# Side-chain replacements in a minibinder against an Archangium AgmX/PglI domain protein

A phenylalanine on a helix of the target offers a binder a broad hydrophobic surface, with proline, alanine and cysteine close by and a largely acidic set of residues around them. The target is an AgmX/PglI C-terminal domain-containing protein from Archangium, possibly a single domain of it, and the binder is a helical minibinder of 82 residues.

Target sequence: VPPAAEPPSSIEEGEEPMPELPPGTWDPEEVRVALRAVQPLVRECLVDAALRHPGAQTVRLRFTLEARGERGGFQRPEVVESTLQDPFVLACLLDAFADTQFSAPPGKAPLTLTHPFHFRPRKDGGP

Starting binder sequence: MSLEELKELFYEAIRQEYRRLTGKPASRAIVRAIFSEAEVEEMARYILAKNSGDEVEAAYRYLRRRMRRYRRYADDEYAARR

Co-folded model of the target and the binder:
């Protein structure tokens, strides 16, 4: 049986432009690497959320990028805004950030960012 | 079901899943490392407010996901005890 084309995700995710970064800190590509690294675990949480919550949702997280040696991580993630009041989804998102490491250049000062995650169930993916 | 009864069921579910994954009983310290007391209360209140099997299933899915994260940490804690 030939492998099927990758099916569409059960959710639609919005795009959010890269926030403006302070001068002399992480450059935008370094931040993109971090955000790409966390995306698989975040997506797992959002898929679960879409099973139980109809309509478009936004969860905005604040976190600090920190590098130690050649590794980076997300520190002190917190929810700063959410259209959901579902503690299982929110805890899942915080765990996703806490569990993710990425390649980072040494010597970077910590950088605190706020980033939204916009998503909704794909209309054909009902219960 | 009262809030306290639901919290106890949640704690019991944590202990059962930990035993399923590791073969070991969960100490009180391990249980609280997985979910703080405040988290358990918040989650229990949410389940009571929704009064829905969907939310109980969501709780179990999240519990299993989080438990896999803590398995190595919990083994290290047991190894460090005297």
């Amino acid at each position: 049986v030939p492998p099927a084309a990758e099916p569409p995700s059960s959710i639609e995710e919005g795009e959010e432009p890269m926030p403006e970064l302070p001068p002399g800190t992480w450059d935008p590509e370094e931040v993109r690497v971090a955000l790409r690294a966390v995306q698989p675990l975040v997506r797992e949480c959002l898929v679960d959320a879409a099973l139980r919550h109809p309509g478009a949702q936004t969860v905005r997280l604040r976190f600090t990028l920190e590098a130690r040696g050649e590794r980076g991580g997300f520190q002190r993630p917190e929810v700063v805004e959410s259209t959901l009041q579902d503690p299982f989804v929110l805890a899942c998102l915080l765990d996703a950030f806490a569990d993710t490491q990425f390649s980072a250049p040494p010597g970077k000062a910590p950088l605190t960012l706020t980033h939204p995650f916009h998503f909704r169930p794909r209309k054909d993916g009902g219960p | 079901m009262s809030l306290e009864e639901l919290k106890e069921l949640f704690y019991e579910a944590i202990r059962q899943e930990y035993r399923r994954l590791t073969g070991k009983p969960a100490s009180r310290a391990i249980v609280r490392a997985i979910f703080s007391e405040a988290e358990v209360e918040e989650m229990a209140r949410y389940i009571l407010a929704k009064n829905s099997g969907d939310e109980v299933e969501a709780a179990y899915r999240y519990l299993r996901r989080r438990m896999r994260r803590y398995r190595r940490y919990a083994d290290d804690e047991y190894a460090a005890r005297r």

Every structure and outcome described here comes from computation, and no affinity has been measured.

In the starting model, binder helices 1, 3 and 4 converge on that phenylalanine, F88. Helix 3 also covers the target's P87, while helix 4 presents arginines to its E44, D48, D95 and D99. Each variant makes one replacement in the template, meaning the best design so far, and is compared with it.

## A58L

Binder A58, on helix 4, rests against target R52 and is replaced by leucine. The predicted effect on binding is neutral, and the template is kept. L58 contacts target F88 in place of R52, so the larger side chain may simply trade one contact for another of similar worth.

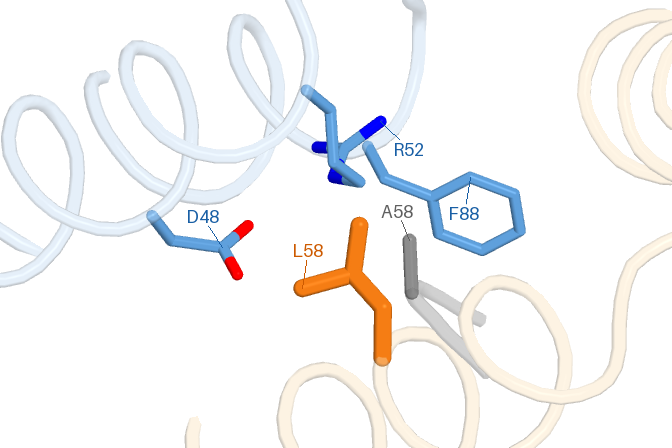
A58L is shown with the old side chain in gray, the new one in orange, and target D48, R52 and F88 in blue. These views use one predicted model apiece and draw its polar contacts as dashes; a bond that most other predictions lack is treated as absent in the text.

## R69G

Binder R69, farther along helix 4, forms salt bridges with target D95 and D99 and lies against the latter. Of the template and the R69G variant, the template is predicted to be by far the better binder. The variant cannot be placed reliably on the target. Glycine removes the charge pairing and tends to loosen helices, and either effect could contribute.

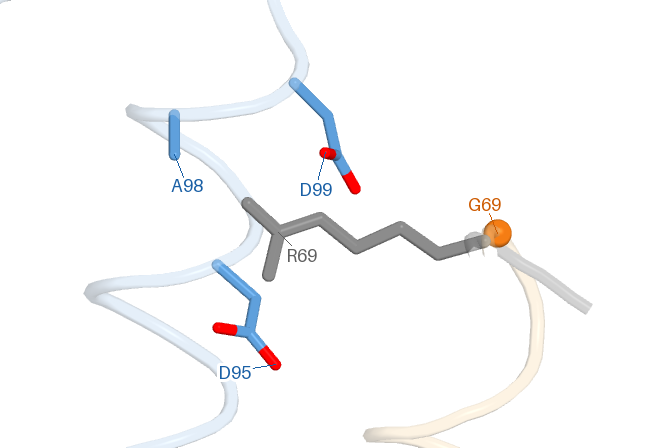
R69G is laid onto the earlier design's pose beside target D95, A98 and D99.

## Y46F

Binder Y46, on helix 3, lies across target D86, P87 and F88. With phenylalanine in its place, modelled binding holds steady, and the template retains tyrosine. F46 meets the same residues, which suggests that the ring supplies the useful contact and the hydroxyl adds little in this template.

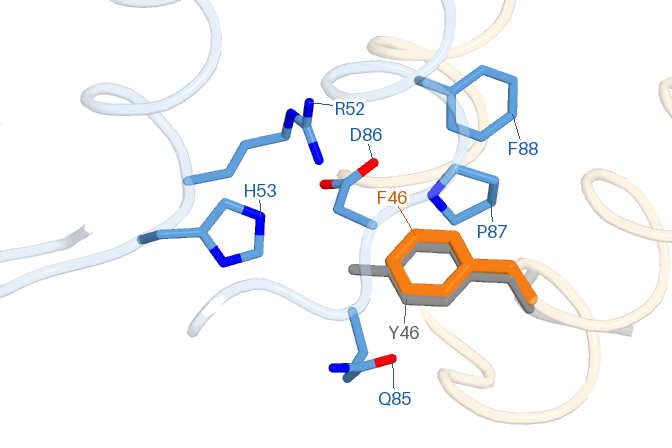
Y46F is shown with target R52, H53 and Q85 to F88.

## Y46I

Isoleucine now replaces the same tyrosine over target D86, P87 and F88. This variant is predicted to bind far more loosely than the template, and no dependable bound arrangement emerges. Hydrophobicity alone appears insufficient, since a short, branched side chain probably cannot cover the surface that a flat ring does.

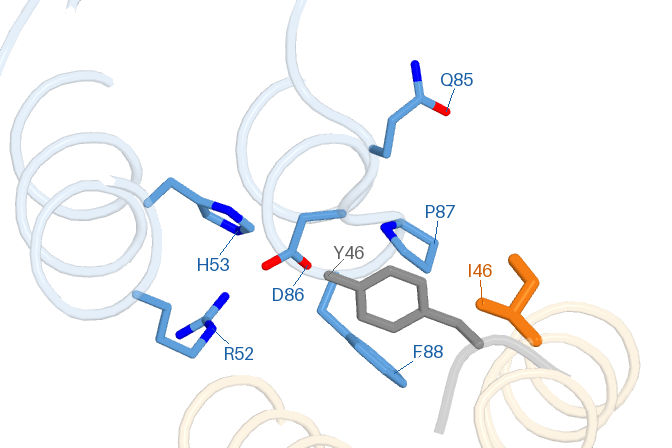
Y46I is shown with target R52, H53 and Q85 to F88.

## E55D

Binder E55, on helix 4, pairs with target R52 while lying near the like charge of target D86. Following E55D, the modelled complex is about equally stable, and the template stands. Aspartate preserves both the salt bridge and the proximity to D86, so shortening the side chain apparently leaves attraction and repulsion in much the same balance.

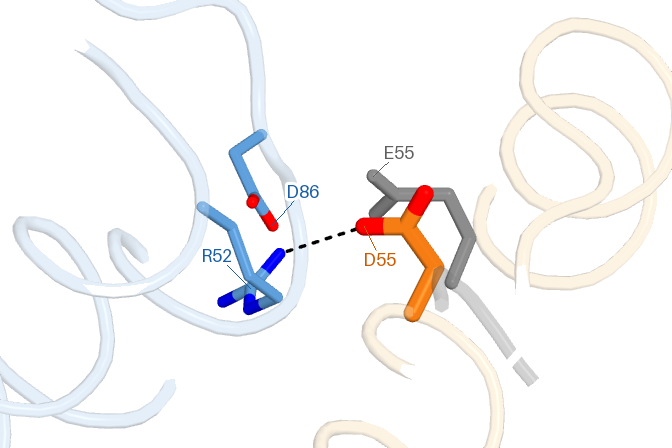
E55D appears beside target R52 and D86.

## M43E

Binder M43, on helix 3, sits against target P87 and F88 and is replaced by glutamate. For predicted binding, M43E is strongly detrimental, and it is discarded. The binder's position on the target becomes uncertain. A likely cause is the cost of stripping water from a carboxylate to set it against nonpolar rings.

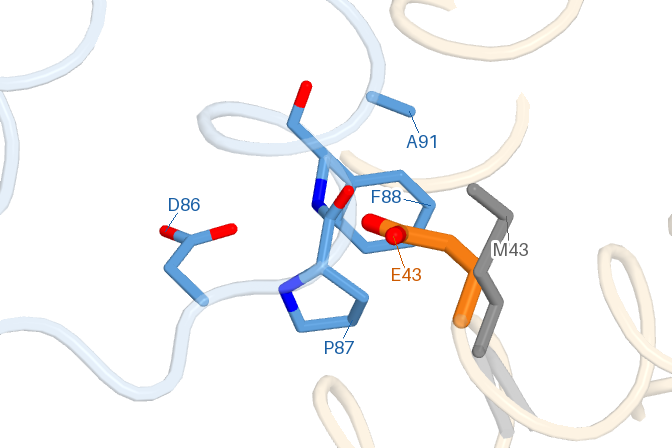
M43E is superimposed on the earlier design's pose, with target D86, P87, F88 and A91.

## L6V

Binder L6, on helix 1, has no persistent contact with the target and is shortened to valine. The predicted effect on binding is favorable, and this variant becomes the template. V6 also stays clear of the target, so its contacts do not explain the gain. An adjustment in how the binder's own helices fit together is one possibility.

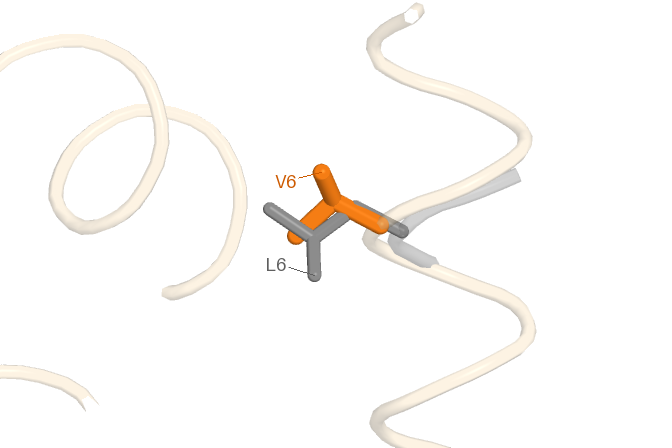
L6V is shown with no target residue near enough to be drawn.

## A58E

Glutamate replaces binder A58, whose methyl group touches target R52. Between this variant and the template, the prediction favors the template by a wide margin. E58 lies against R52 and forms a salt bridge with it, but the bridges from binder E55 to target R52 and from binder R65 to target E44 disappear. The added acid may compete with E55 and shift helix 4, disturbing more than it contributes in a way that uncharged leucine does not.

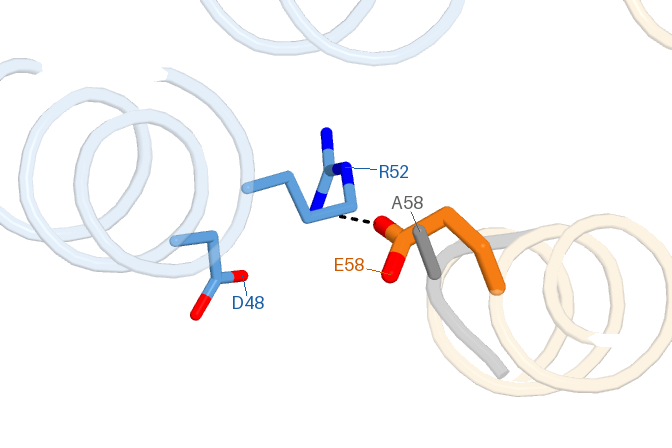
A58E appears beside target D48 and R52.

## Y46R

In the present template, binder Y46 hydrogen-bonds to target D86 as well as covering D86, P87 and F88. With arginine there, modelled binding drops steeply, and tyrosine stays. The variant has no well-defined position on the target. Arginine could in principle pair with D86, but its flexible chain is probably a poor substitute for the ring, and target R52 nearby may repel it.

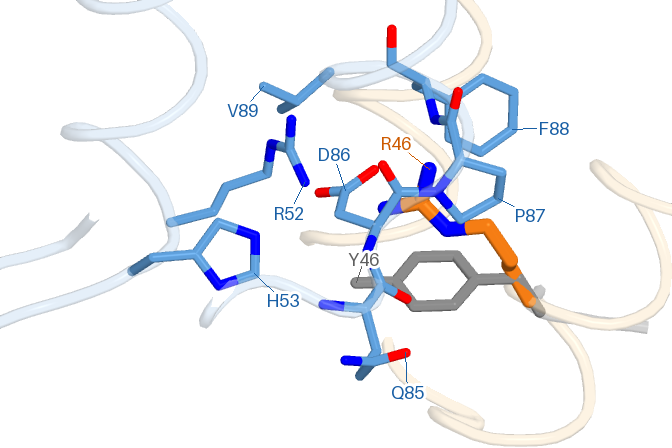
Y46R is laid onto the earlier design's pose, with target R52, H53 and Q85 to V89.

## A59V

Binder A59, on helix 4, touches target F88 and is enlarged to valine. The variant is expected to bind much more weakly than the template and is set aside. V59 still touches F88, so the contacts leave the loss unexplained. Valine branches directly beside the backbone, a shape that may be hard to accommodate at this point in the helix.

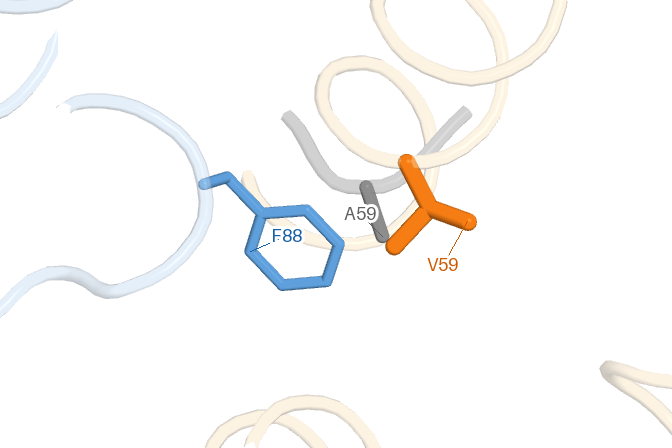
A59V is shown against target F88.

## Y46G

Glycine removes the side chain of binder Y46, which covers target D86, P87 and F88 and hydrogen-bonds to D86. Following this replacement, the complex is predicted to be far less stable, leaving the template unchanged. No trustworthy binding geometry is found. Taken with the phenylalanine, isoleucine and arginine variants, this points to a need for an aromatic ring here.

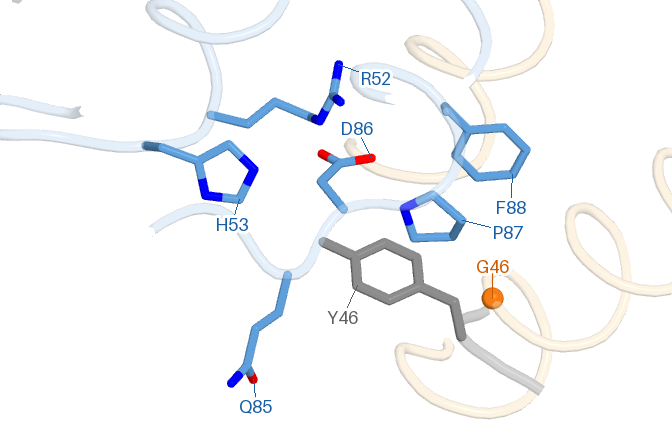
Y46G is shown with target R52, H53 and Q85 to F88.

## G53P

Binder G53, early in helix 4, makes no lasting target contact and is replaced by proline. For computed binding, G53P is neutral, and it is not carried forward. P53 likewise does not engage the target. Proline is often accepted in the first turn of a helix, which may account for the tolerance.

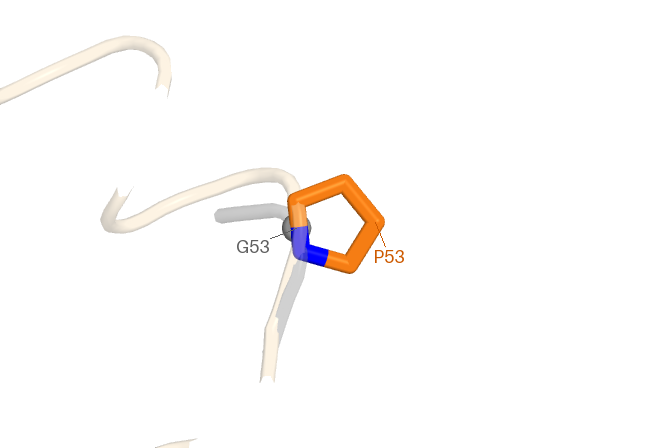
G53P is shown with no target residue within drawing range.

## M43H

Histidine replaces binder M43 where it meets target P87 and F88. The predicted effect on binding is severely detrimental, so methionine remains. The model does not settle on a reliable complex. As with glutamate, polarity is a plausible cause, and the rigid imidazole may also fit less readily than a pliable methionine.

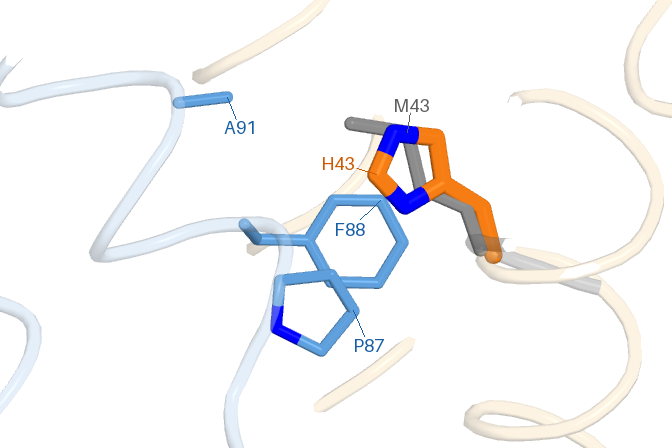
M43H appears with target P87, F88 and A91.

## A59F

Binder A59, in contact with target F88, is now replaced by phenylalanine. Neither the variant nor the template is clearly the better predicted binder, and alanine is retained. F59 keeps the contact with F88, which binder A58 now also reaches. Size alone therefore seems not to explain the valine result. Phenylalanine branches farther from the backbone and may be able to turn its bulk aside.

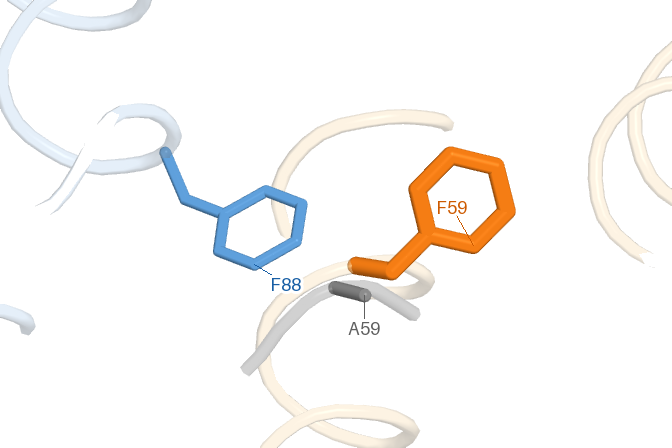
A59F is shown against target F88.

## Y62F

Binder Y62, on helix 4, lies against target F88, A91 and C92 and hydrogen-bonds to target D95. With phenylalanine substituted, modelled binding rises, and the template now carries both L6V and Y62F. F62 keeps the nonpolar contacts and gives up the hydrogen bond. That bond may not repay the cost of removing water from the hydroxyl, particularly as D95 already has partners in binder R66 and R69.

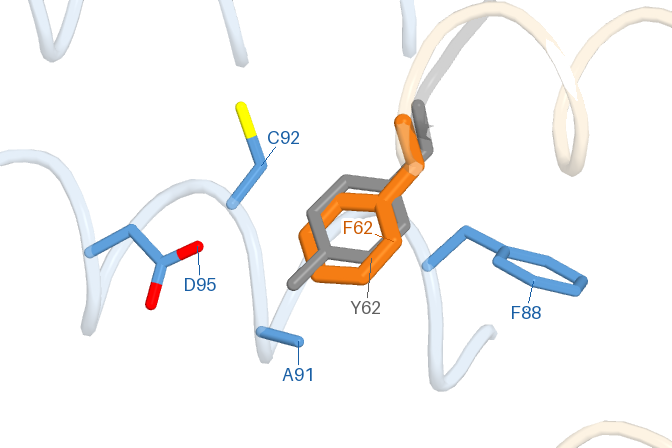
Y62F is shown with target F88, A91, C92 and D95.

## P25V

Binder P25 lies in a loop, without sustained target contact, and is replaced by valine. The variant is predicted to bind much as the template does and is not adopted. V25 gains no regular contact, and the rigidity of proline seems to matter little to the interface here.

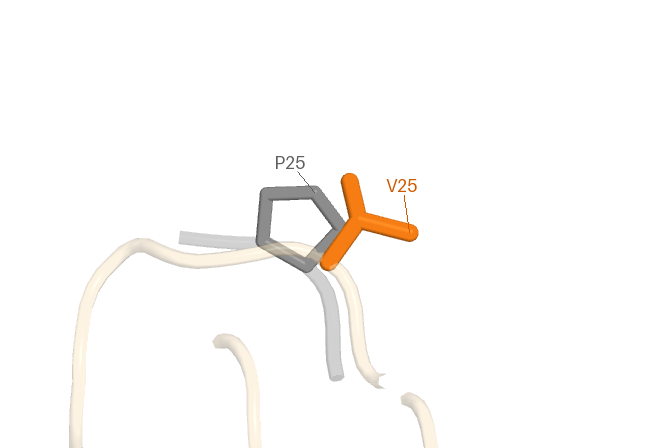
P25V is shown with no target residue close enough to include.

## D54A

Binder D54, on helix 4, only grazes target R52. Following its replacement by alanine, the computed complex is about as stable as before, and the template keeps aspartate. A54 makes the same marginal contact, suggesting that this charge contributes little to holding R52.

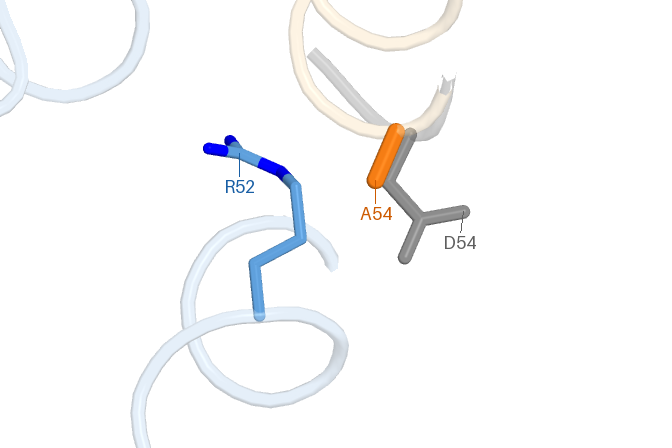
D54A appears beside target R52.

## The design carrying L6V and Y62F

The best design overall combines L6V and Y62F. It is predicted to bind far better than the starting design, and its interface is modelled with confidence.

Final binder sequence: MSLEEVKELFYEAIRQEYRRLTGKPASRAIVRAIFSEAEVEEMARYILAKNSGDEVEAAYRFLRRRMRRYRRYADDEYAARR

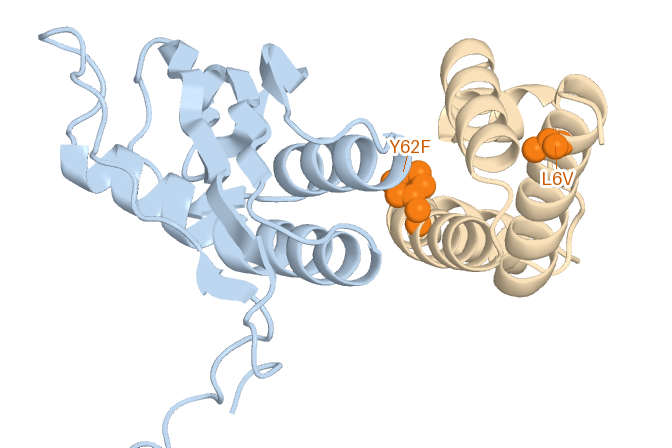
The whole final complex shows the target in pale blue, the binder in pale orange, and the side chains changed by L6V and Y62F as orange spheres.

## What the target asks of a binder

The predictions favor a nonpolar enclosure for target F88, built from binder F10, M43, Y46, I47, A59 and F62, with E42, M43 and Y46 covering target P87. Position 46 does best with an aromatic ring, either tyrosine or phenylalanine, and poorly with isoleucine, arginine or glycine. Position 62 prefers phenylalanine to tyrosine, even at the cost of a hydrogen bond. Position 43 favors methionine over the polar residues tried, and position 59 accepts alanine or phenylalanine but not valine. Away from the interface, valine is preferred to leucine at position 6, for reasons the contacts do not reveal.

Around this center, the favored design pairs binder R61 with target D48, R65 with E44, R66 with D95, and R69 with D95 and D99. Of these arginines only R69 is tested, and only against glycine, which costs much of the predicted binding. Target R52 is served about equally by glutamate or aspartate at binder position 55, whereas position 58 is better as alanine or leucine than as glutamate. The predictions thus favor keeping polar groups out of the hydrophobic center, preserving the surrounding salt bridges, and avoiding a new charge that competes for a partner already engaged.